# Designing a minibinder for ThiS

The target is the thiamine biosynthesis protein ThiS from Fuerstiella marisgermanici.

Target sequence: MIRIELNGEEKSVDPAWSIGDLLMDLGINNRYCAVERNMELVPREQHAECTLQPGDRIEIVTLVGGG

Starting binder: DNGVVEFAFDEGNPSADALVELAKSVREELLEAARRNVREVGRLYRIFFLALVAAVSVYRDNYPDASEEEVRALERRLKELLEEFERRLEEIAQ

Predicted structure:
């Protein structure tokens, strides 16, 4: 397990995880989310390939629509 | 809660105007949070920026045939909100 900071709070994650894996674990539809890693926006097309590193600072914001 | 910042909107397929109104609502919520904890203003700015990025994604996904001018028009409106948000955060932090 590695430690990252997610929205200002510590989280332990699998060292093999990408941002895409993190989003899946959180149950988030990535069409309606935005992710910033270490103060840089991570475009949606890069979520699956962006591997998390120890100490990463991740901010995630989602918009949730009515059904 | 999973620690992720989430904002709700009512419409299944929001117009550009509806997304701007959502962004204004989010801005006011984040300004209130900034007044409660001025040490968070930097993070709240980034959260609002990310909310606006997500709003454009909602628009593009729901209107795949929108012209680039239509998308840029939405982006300009949201950028104005971001710039005003930054100014109001600076006032709170003074």
């Amino acid at each position: 397990m590695i430690r990252i900071e997610l929205n200002g709070e510590e989280k332990s994650v699998d060292p093999a995880w990408s941002i895409g894996d993190l989003l899946m674990d959180l149950g988030i539809n990535n069409r309606y989310c935005a992710v910033e890693r270490n103060m840089e926006l991570v475009p949606r097309e890069q979520h699956a390939e962006c591997t998390l590193q120890p100490g990463d600072r991740i901010e995630i914001v989602t918009l949730v629509g009515g059904g | 809660d999973n620690g992720v910042v989430e904002f709700a909107f009512d419409e299944g397929n929001p117009s550009a105007d509806a997304l701007v109104e959502l962004a204004k609502s989010v801005r006011e919520e984040l300004l209130e949070a900034a007044r409660r904890n001025v040490r968070e203003v930097g993070r709240l700015y980034r959260i609002f920026f990310l909310a606006l990025v997500a709003a454009v994604s909602v628009y593009r996904d729901n209107y795949p045939d929108a012209s680039e001018e239509e998308v840029r028009a939405l982006e300009r409106r949201l950028k104005e909100l971001l710039e005003e948000f930054e100014r109001r955060l600076e006032e709170i932090a003074q």

All structures and binding effects described here are computed predictions, not measurements.

## The binder's first strand and second helix

Q: Should the variant with tyrosine in place of the binder's Phe9 bind worse than the starting design?

A: No, it is predicted to bind about the same, and the starting design remains the current lead. Either ring lies against target Leu63, Val64 and Gly65, while the backbone hydrogen-bonds to Val64 and Gly66. The added hydroxyl finds no new partner.

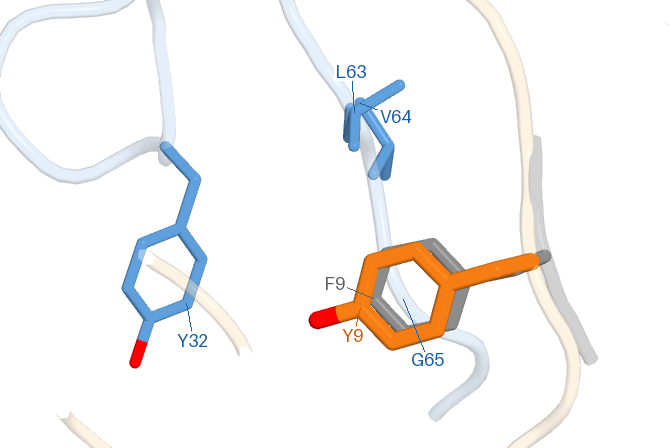
Tyrosine in place of Phe9 beside target Tyr32, Leu63, Val64 and Gly65, with the old side chain gray, the new one orange and target residues blue. Only one of the repeated predictions is pictured each time, with dashes for its possible hydrogen bonds; the text counts only contacts that most of the models share.

Q: With valine in place of Ala51, on the second helix, should the binder hold the target more tightly or less?

A: More tightly, by prediction, and this variant becomes the current lead. Alanine only grazes target Val61 and Leu63, whereas valine rests against Val61, plausibly filling a small hydrophobic gap. Binder Phe9 and Glu11 also gain contact with target Tyr32 and Gly65 respectively, although binder Phe7 and Ala54 give up some packing.

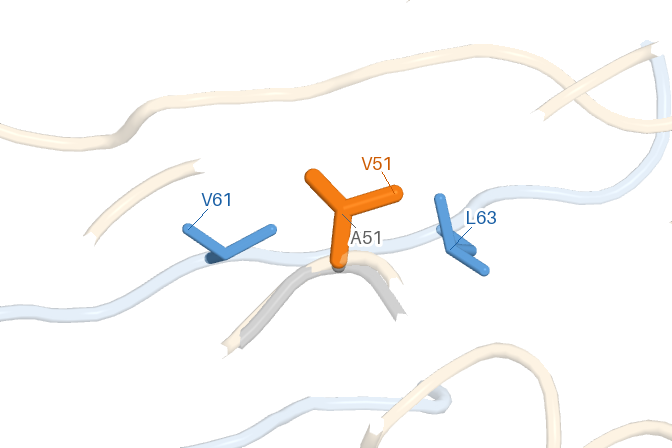
Valine in place of Ala51, with target Val61 and Leu63.

Q: Does tyrosine in place of Arg46 cost anything in binding?

A: Yes, predicted binding drops, so arginine stays. On the second helix, it forms a salt bridge with target Glu36 and a hydrogen bond to the backbone of Met39. Tyrosine touches both residues but makes neither bond. A rigid, neutral ring probably suits this acidic spot less well than a flexible, positive side chain.

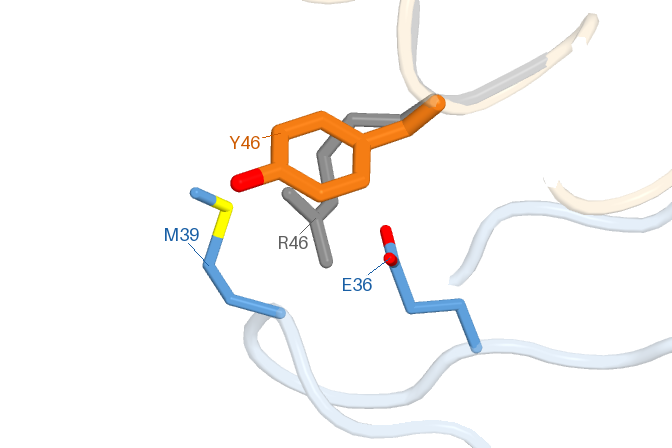
Tyrosine in place of Arg46, with target Glu36 and Met39.

Q: How should glutamate in place of Ala8, on the first strand, rank against the current lead?

A: Level with it in predicted binding, so the substitution is not kept. Alanine just brushes target Val64. Glutamate reaches Gly66, and binder Glu11 gains a backbone hydrogen bond to that same glycine. These additions bring no clear benefit, perhaps because the target's glycine-rich tail offers no charged side chain to pair with.

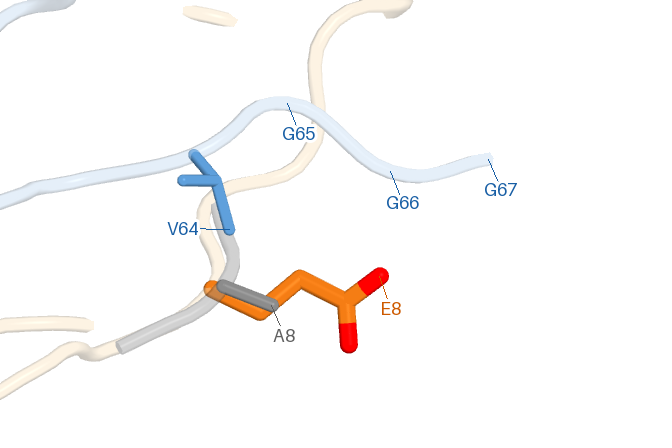
Glutamate in place of Ala8, with target Val64, Gly65, Gly66 and Gly67.

## Around target Asn7, Glu59 and Val61

Q: Is arginine in place of Ile47, on the second helix, likely to strengthen binding?

A: No, it is predicted to weaken it, and isoleucine stays. The substitution trades hydrophobic contact with target Val61 for a salt bridge to Glu59, an acid that binder Arg43 already engages. A second positive charge may add too little to offset the disturbance, which includes binder Arg43 losing its packing with target Asn7, and binder Phe9 and Glu11 losing contacts.

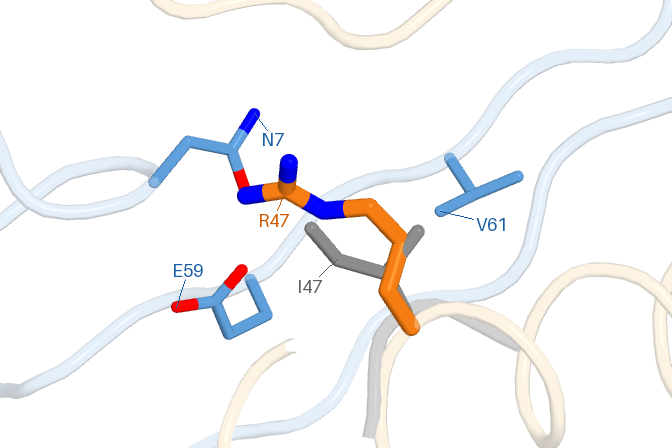
Arginine in place of Ile47, with target Asn7, Glu59 and Val61.

Q: Should the variant with tryptophan in place of Leu50 bind worse than the current lead?

A: Yes, it is predicted to be far worse and is dropped. Leucine sits in the middle of the helix face, against target Ala34, Glu36, Glu59 and Val61. With tryptophan, no reliable bound arrangement emerges, so its contacts cannot be described. A likely reason is that the double ring does not fit between the helix and the target's sheet.

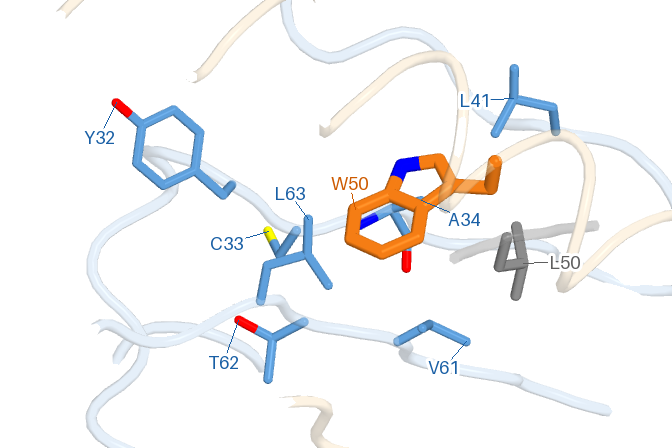
Tryptophan in place of Leu50, with target residues including Ala34, Leu41, Val61 and Leu63.

Q: Would arginine in place of Gly3, in the opening loop, leave the binder with a stronger or weaker hold on the target?

A: Weaker, in the prediction, so glycine stays. The backbone hydrogen bond to target Asn7 survives, but the new side chain finds no partner. Binder Phe9, Glu11 and Ile47 lose contacts, while Phe7 gains one with target Leu63. The local contacts do not explain the decline, though the loop may depend on glycine's flexibility.

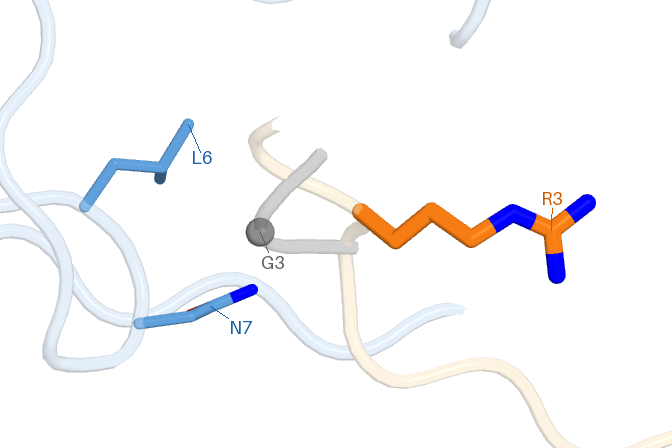
Arginine in place of Gly3, with target Leu6 and Asn7.

## The helix facing target Tyr32 and Leu63

Q: Does arginine in place of Ala55 cost any binding?

A: Yes, the predicted loss is large, and alanine stays. Arginine makes fuller contact with target Leu63 than alanine does, but binder Leu22 loses its own contact with that residue, and binder Val5 comes away from target Val61. A long, charged side chain probably crowds this hydrophobic patch.

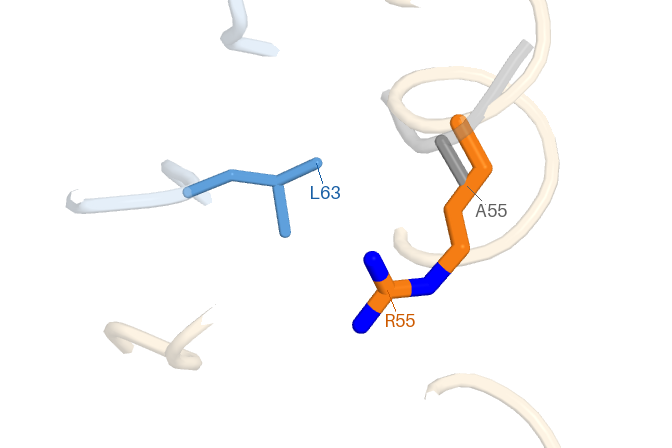
Arginine in place of Ala55, with target Leu63.

Q: Where should tyrosine in place of Ser57 rank against the current lead?

A: Above it in predicted binding, and this variant takes over as the current lead, with Val51 retained. Serine hardly reaches target Tyr32 and Arg44. Tyrosine lies against both, as well as Cys33 and Ala34, and hydrogen-bonds to the backbone of Arg44. Its broad ring and polar tip appear to fill unused space, outweighing the contact lost between binder Ile47 and target Val61.

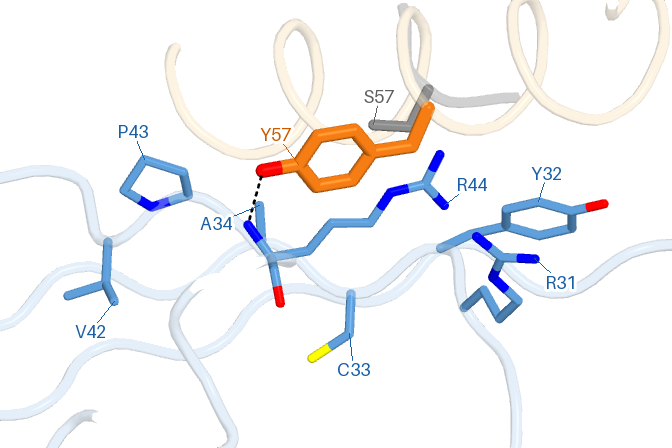
Tyrosine in place of Ser57, with target residues including Tyr32, Cys33, Ala34 and Arg44.

Q: Are tyrosine in place of Ala54 and phenylalanine in place of Ala55, together, likely to strengthen binding?

A: No, they are predicted to weaken it greatly, and neither is kept. Ala54 rests on target Leu63, with Ala55 at its fringe. The variant yields no dependable model of the complex. Adjacent rings may be too bulky for so close an approach, but their separate effects are unknown.

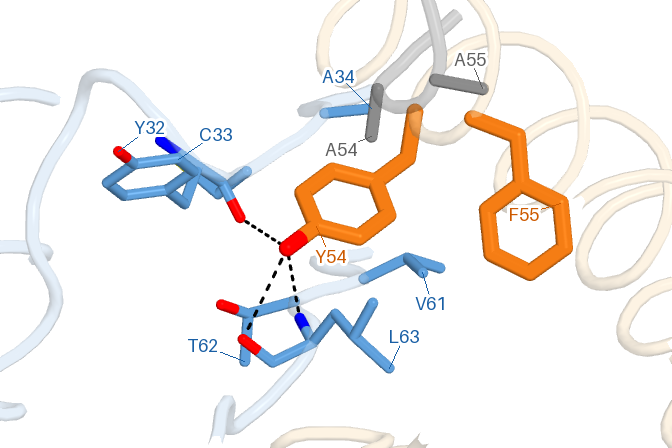
Tyrosine in place of Ala54 and phenylalanine in place of Ala55, with target residues including Tyr32, Ala34, Val61 and Leu63.

Q: Should proline in place of Ala54 bind worse than the current lead?

A: Yes, far worse by prediction, so alanine stays. Proline touches more of the target, adding Tyr32, Cys33 and Ala34 to Leu63. However, binder Tyr57 loses contact with target Cys33 and Ala34, and binder Arg43 loses packing with target Glu59. Proline cannot donate the backbone hydrogen bond a helix needs, so it may distort the helix as well as displace Tyr57.

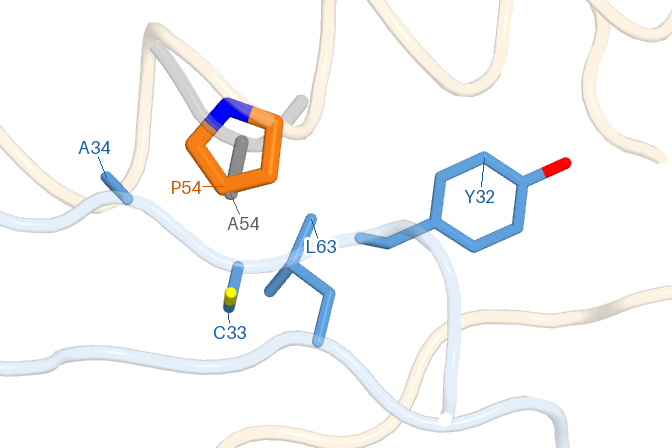
Proline in place of Ala54, with target Tyr32, Cys33, Ala34 and Leu63.

## The paired strands and the acidic patch

Q: With Val51 and Tyr57 now present, should tyrosine in place of Phe9 tighten or loosen the binder's grip on the target?

A: Neither, as predicted binding looks about equal, and the current lead is unchanged. Both rings contact target Tyr32, Leu63, Val64 and Gly65, with the same backbone hydrogen bonds. The position seems indifferent to the hydroxyl.

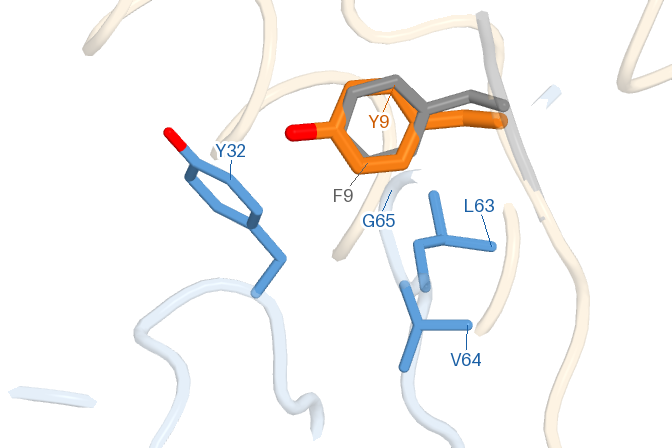
Tyrosine in place of Phe9, with target Tyr32, Leu63, Val64 and Gly65.

Q: Do tyrosine in place of Glu6 and leucine in place of Arg43, together, cost any binding?

A: Yes, predicted binding falls, and both are discarded. On the strand, Tyr6 keeps glutamate's contacts with target Thr62 and Val64. On the helix, Leu43 gives up arginine's salt bridge to target Glu59 and its hydrogen bond to the Asn7 backbone. Binder Arg46 picks up Glu59, but binder Phe9 loses its backbone bond to target Gly66. Removing Arg43 is a plausible cause, although neither substitution is tested alone.

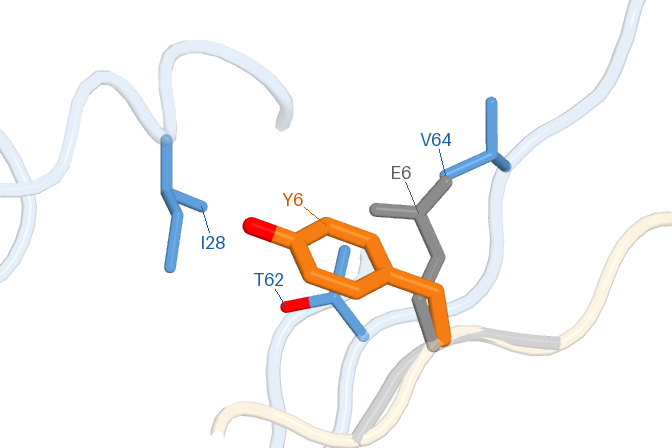
Tyrosine in place of Glu6, with target Ile28, Thr62 and Val64.

Q: How should lysine in place of Arg46 rank against the current lead?

A: Level with it in the prediction, so arginine is retained. Lysine lies against target Glu36 and Met39 without forming arginine's salt bridge, and binder Ile47 regains contact with target Val61. Since tyrosine fares worse here, a flexible, positive side chain near Glu36 may matter more than the bridge itself.

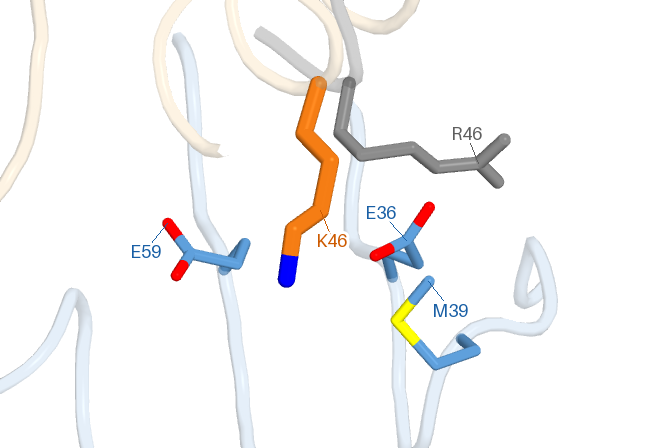
Lysine in place of Arg46, with target Glu36, Met39 and Glu59.

Q: Are valine in place of Ala8 and tyrosine in place of Phe9, together, likely to strengthen binding?

A: Yes, the prediction improves, and both enter the current lead. Tyr9 keeps phenylalanine's contacts, Val8 only skims target Val64, Gly65 and Gly66, and binder Glu11 gains a backbone hydrogen bond to Gly66. Tyrosine alone is neutral, which points to valine or the combination. The new bond is an incomplete explanation, since it also appears with glutamate at position 8. Valine's preference for strands may help steady the binder's backbone.

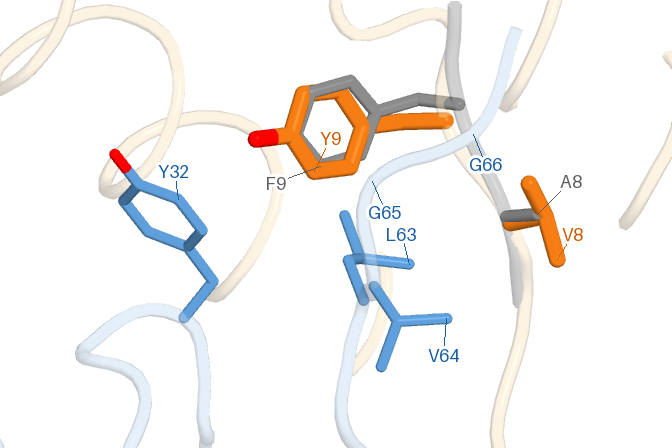
Valine in place of Ala8 and tyrosine in place of Phe9, with target Tyr32, Leu63, Val64, Gly65 and Gly66.

Q: Should arginine in place of Glu6 bind worse than the current lead?

A: No, it is expected to bind about the same, and glutamate stays. Arginine keeps contact with target Thr62 but not Val64. Neither side chain forms a salt bridge with the target, which may be why reversing the charge matters so little.

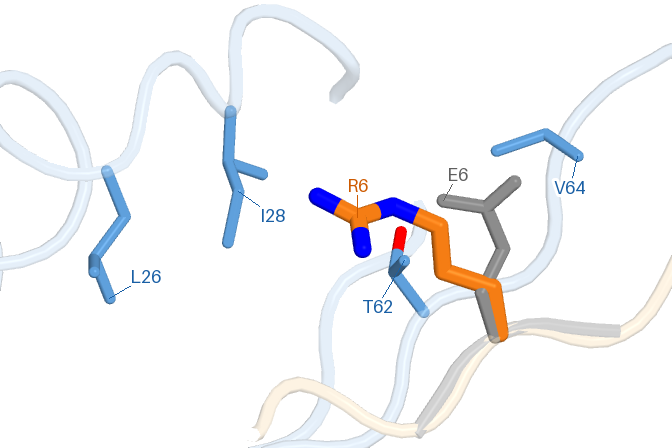
Arginine in place of Glu6, with target Leu26, Ile28, Thr62 and Val64.

Q: Would tryptophan in place of Phe7, in the same strand, give a stronger or weaker binder than the current lead?

A: A weaker one, as modelled, so phenylalanine stays. Tryptophan preserves the backbone hydrogen bonds to target Thr62 and Val64 and adds contact with Val61. But binder Val5 loses Val61, and binder Glu11 lets go of target Gly65 and Gly66. The larger ring probably pushes its neighbours out of position.

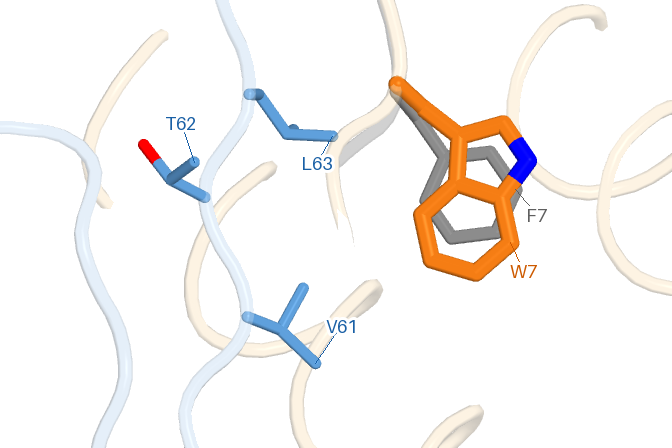
Tryptophan in place of Phe7, with target Val61, Thr62 and Leu63.

## The target's Arg44 region and glycine tail

Q: Does leucine in place of Tyr57 cost any binding?

A: Yes, predicted binding weakens, and tyrosine stays. Leucine only brushes target Tyr32, Cys33 and Arg44, misses Ala34, and loses the hydrogen bond to the Arg44 backbone. Together with the serine result, this suggests that the site rewards tyrosine's reach and polar tip, and that hydrophobicity alone is not enough.

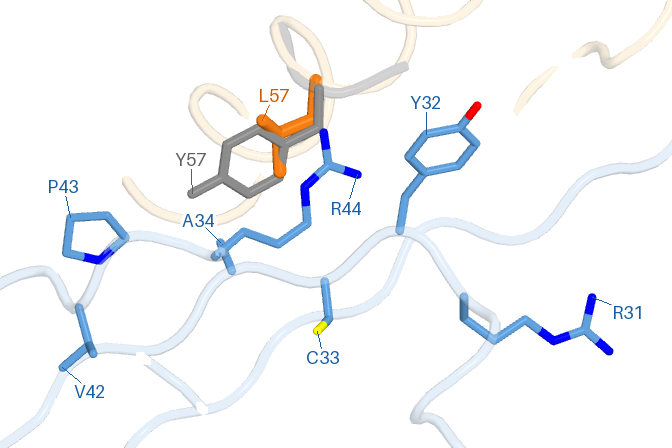
Leucine in place of Tyr57, with target residues including Tyr32, Cys33, Ala34 and Arg44.

Q: Where should leucine in place of Glu11, in the loop after the first strand, rank against the current lead?

A: Below it in predicted binding, so glutamate stays. Glu11 lies against target Gly65 and makes a backbone hydrogen bond with Gly66, whereas leucine hardly meets Gly66. Binder Phe7 gains contact with target Leu63 and Val61, while binder Leu22 loses Leu63. Because the lost bond belongs to the backbone, leucine probably acts by shifting the loop.

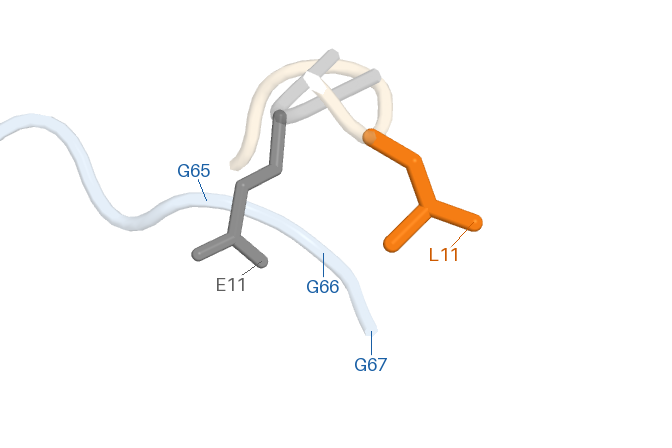
Leucine in place of Glu11, with target Gly65, Gly66 and Gly67.

## The whole interface

The best design overall carries valine in place of Ala8, tyrosine in place of Phe9, valine in place of Ala51 and tyrosine in place of Ser57. It is predicted to bind far better than the starting design, with a confidently modelled interface.

Final binder: DNGVVEFVYDEGNPSADALVELAKSVREELLEAARRNVREVGRLYRIFFLVLVAAVYVYRDNYPDASEEEVRALERRLKELLEEFERRLEEIAQ

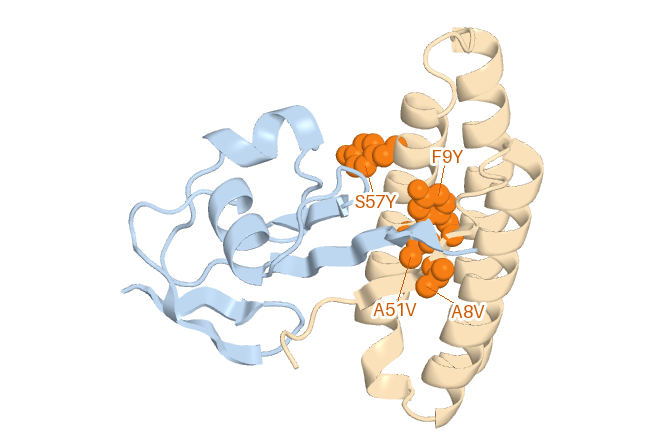
The final complex, with the target pale blue, the binder pale orange and side chains that differ from the start shown as orange spheres.

The predictions favor a binder that pairs a strand with the target's and lays a helix alongside. Binder Val5, Phe7, Tyr9 and Glu11 supply backbone hydrogen bonds along target Ile60 to Gly66. Position 7 prefers phenylalanine to tryptophan, position 9 accepts phenylalanine or tyrosine, and valine at 8 helps in the company of Tyr9. Position 6 tolerates either charge, while the flanking loops do better keeping Gly3 and Glu11.

On the helix, the predictions favor modest hydrophobic side chains facing target Ala34, Val61 and Leu63: isoleucine at 47, leucine at 50, valine at 51 and alanine at 54 and 55. Position 57 has room for tyrosine, which spans target Tyr32 to Ala34 and bonds to the Arg44 backbone. Charges suit the rim, with arginine or lysine at 46 near target Glu36, and probably arginine at 43 near Glu59. Binder Asp61, never varied, pairs with target Arg31 and Arg44.

The changes to avoid, on these predictions, are large rings or arginine in the closely fitted centre, proline within the helix, and new contacts that come at the expense of a neighbour's fit.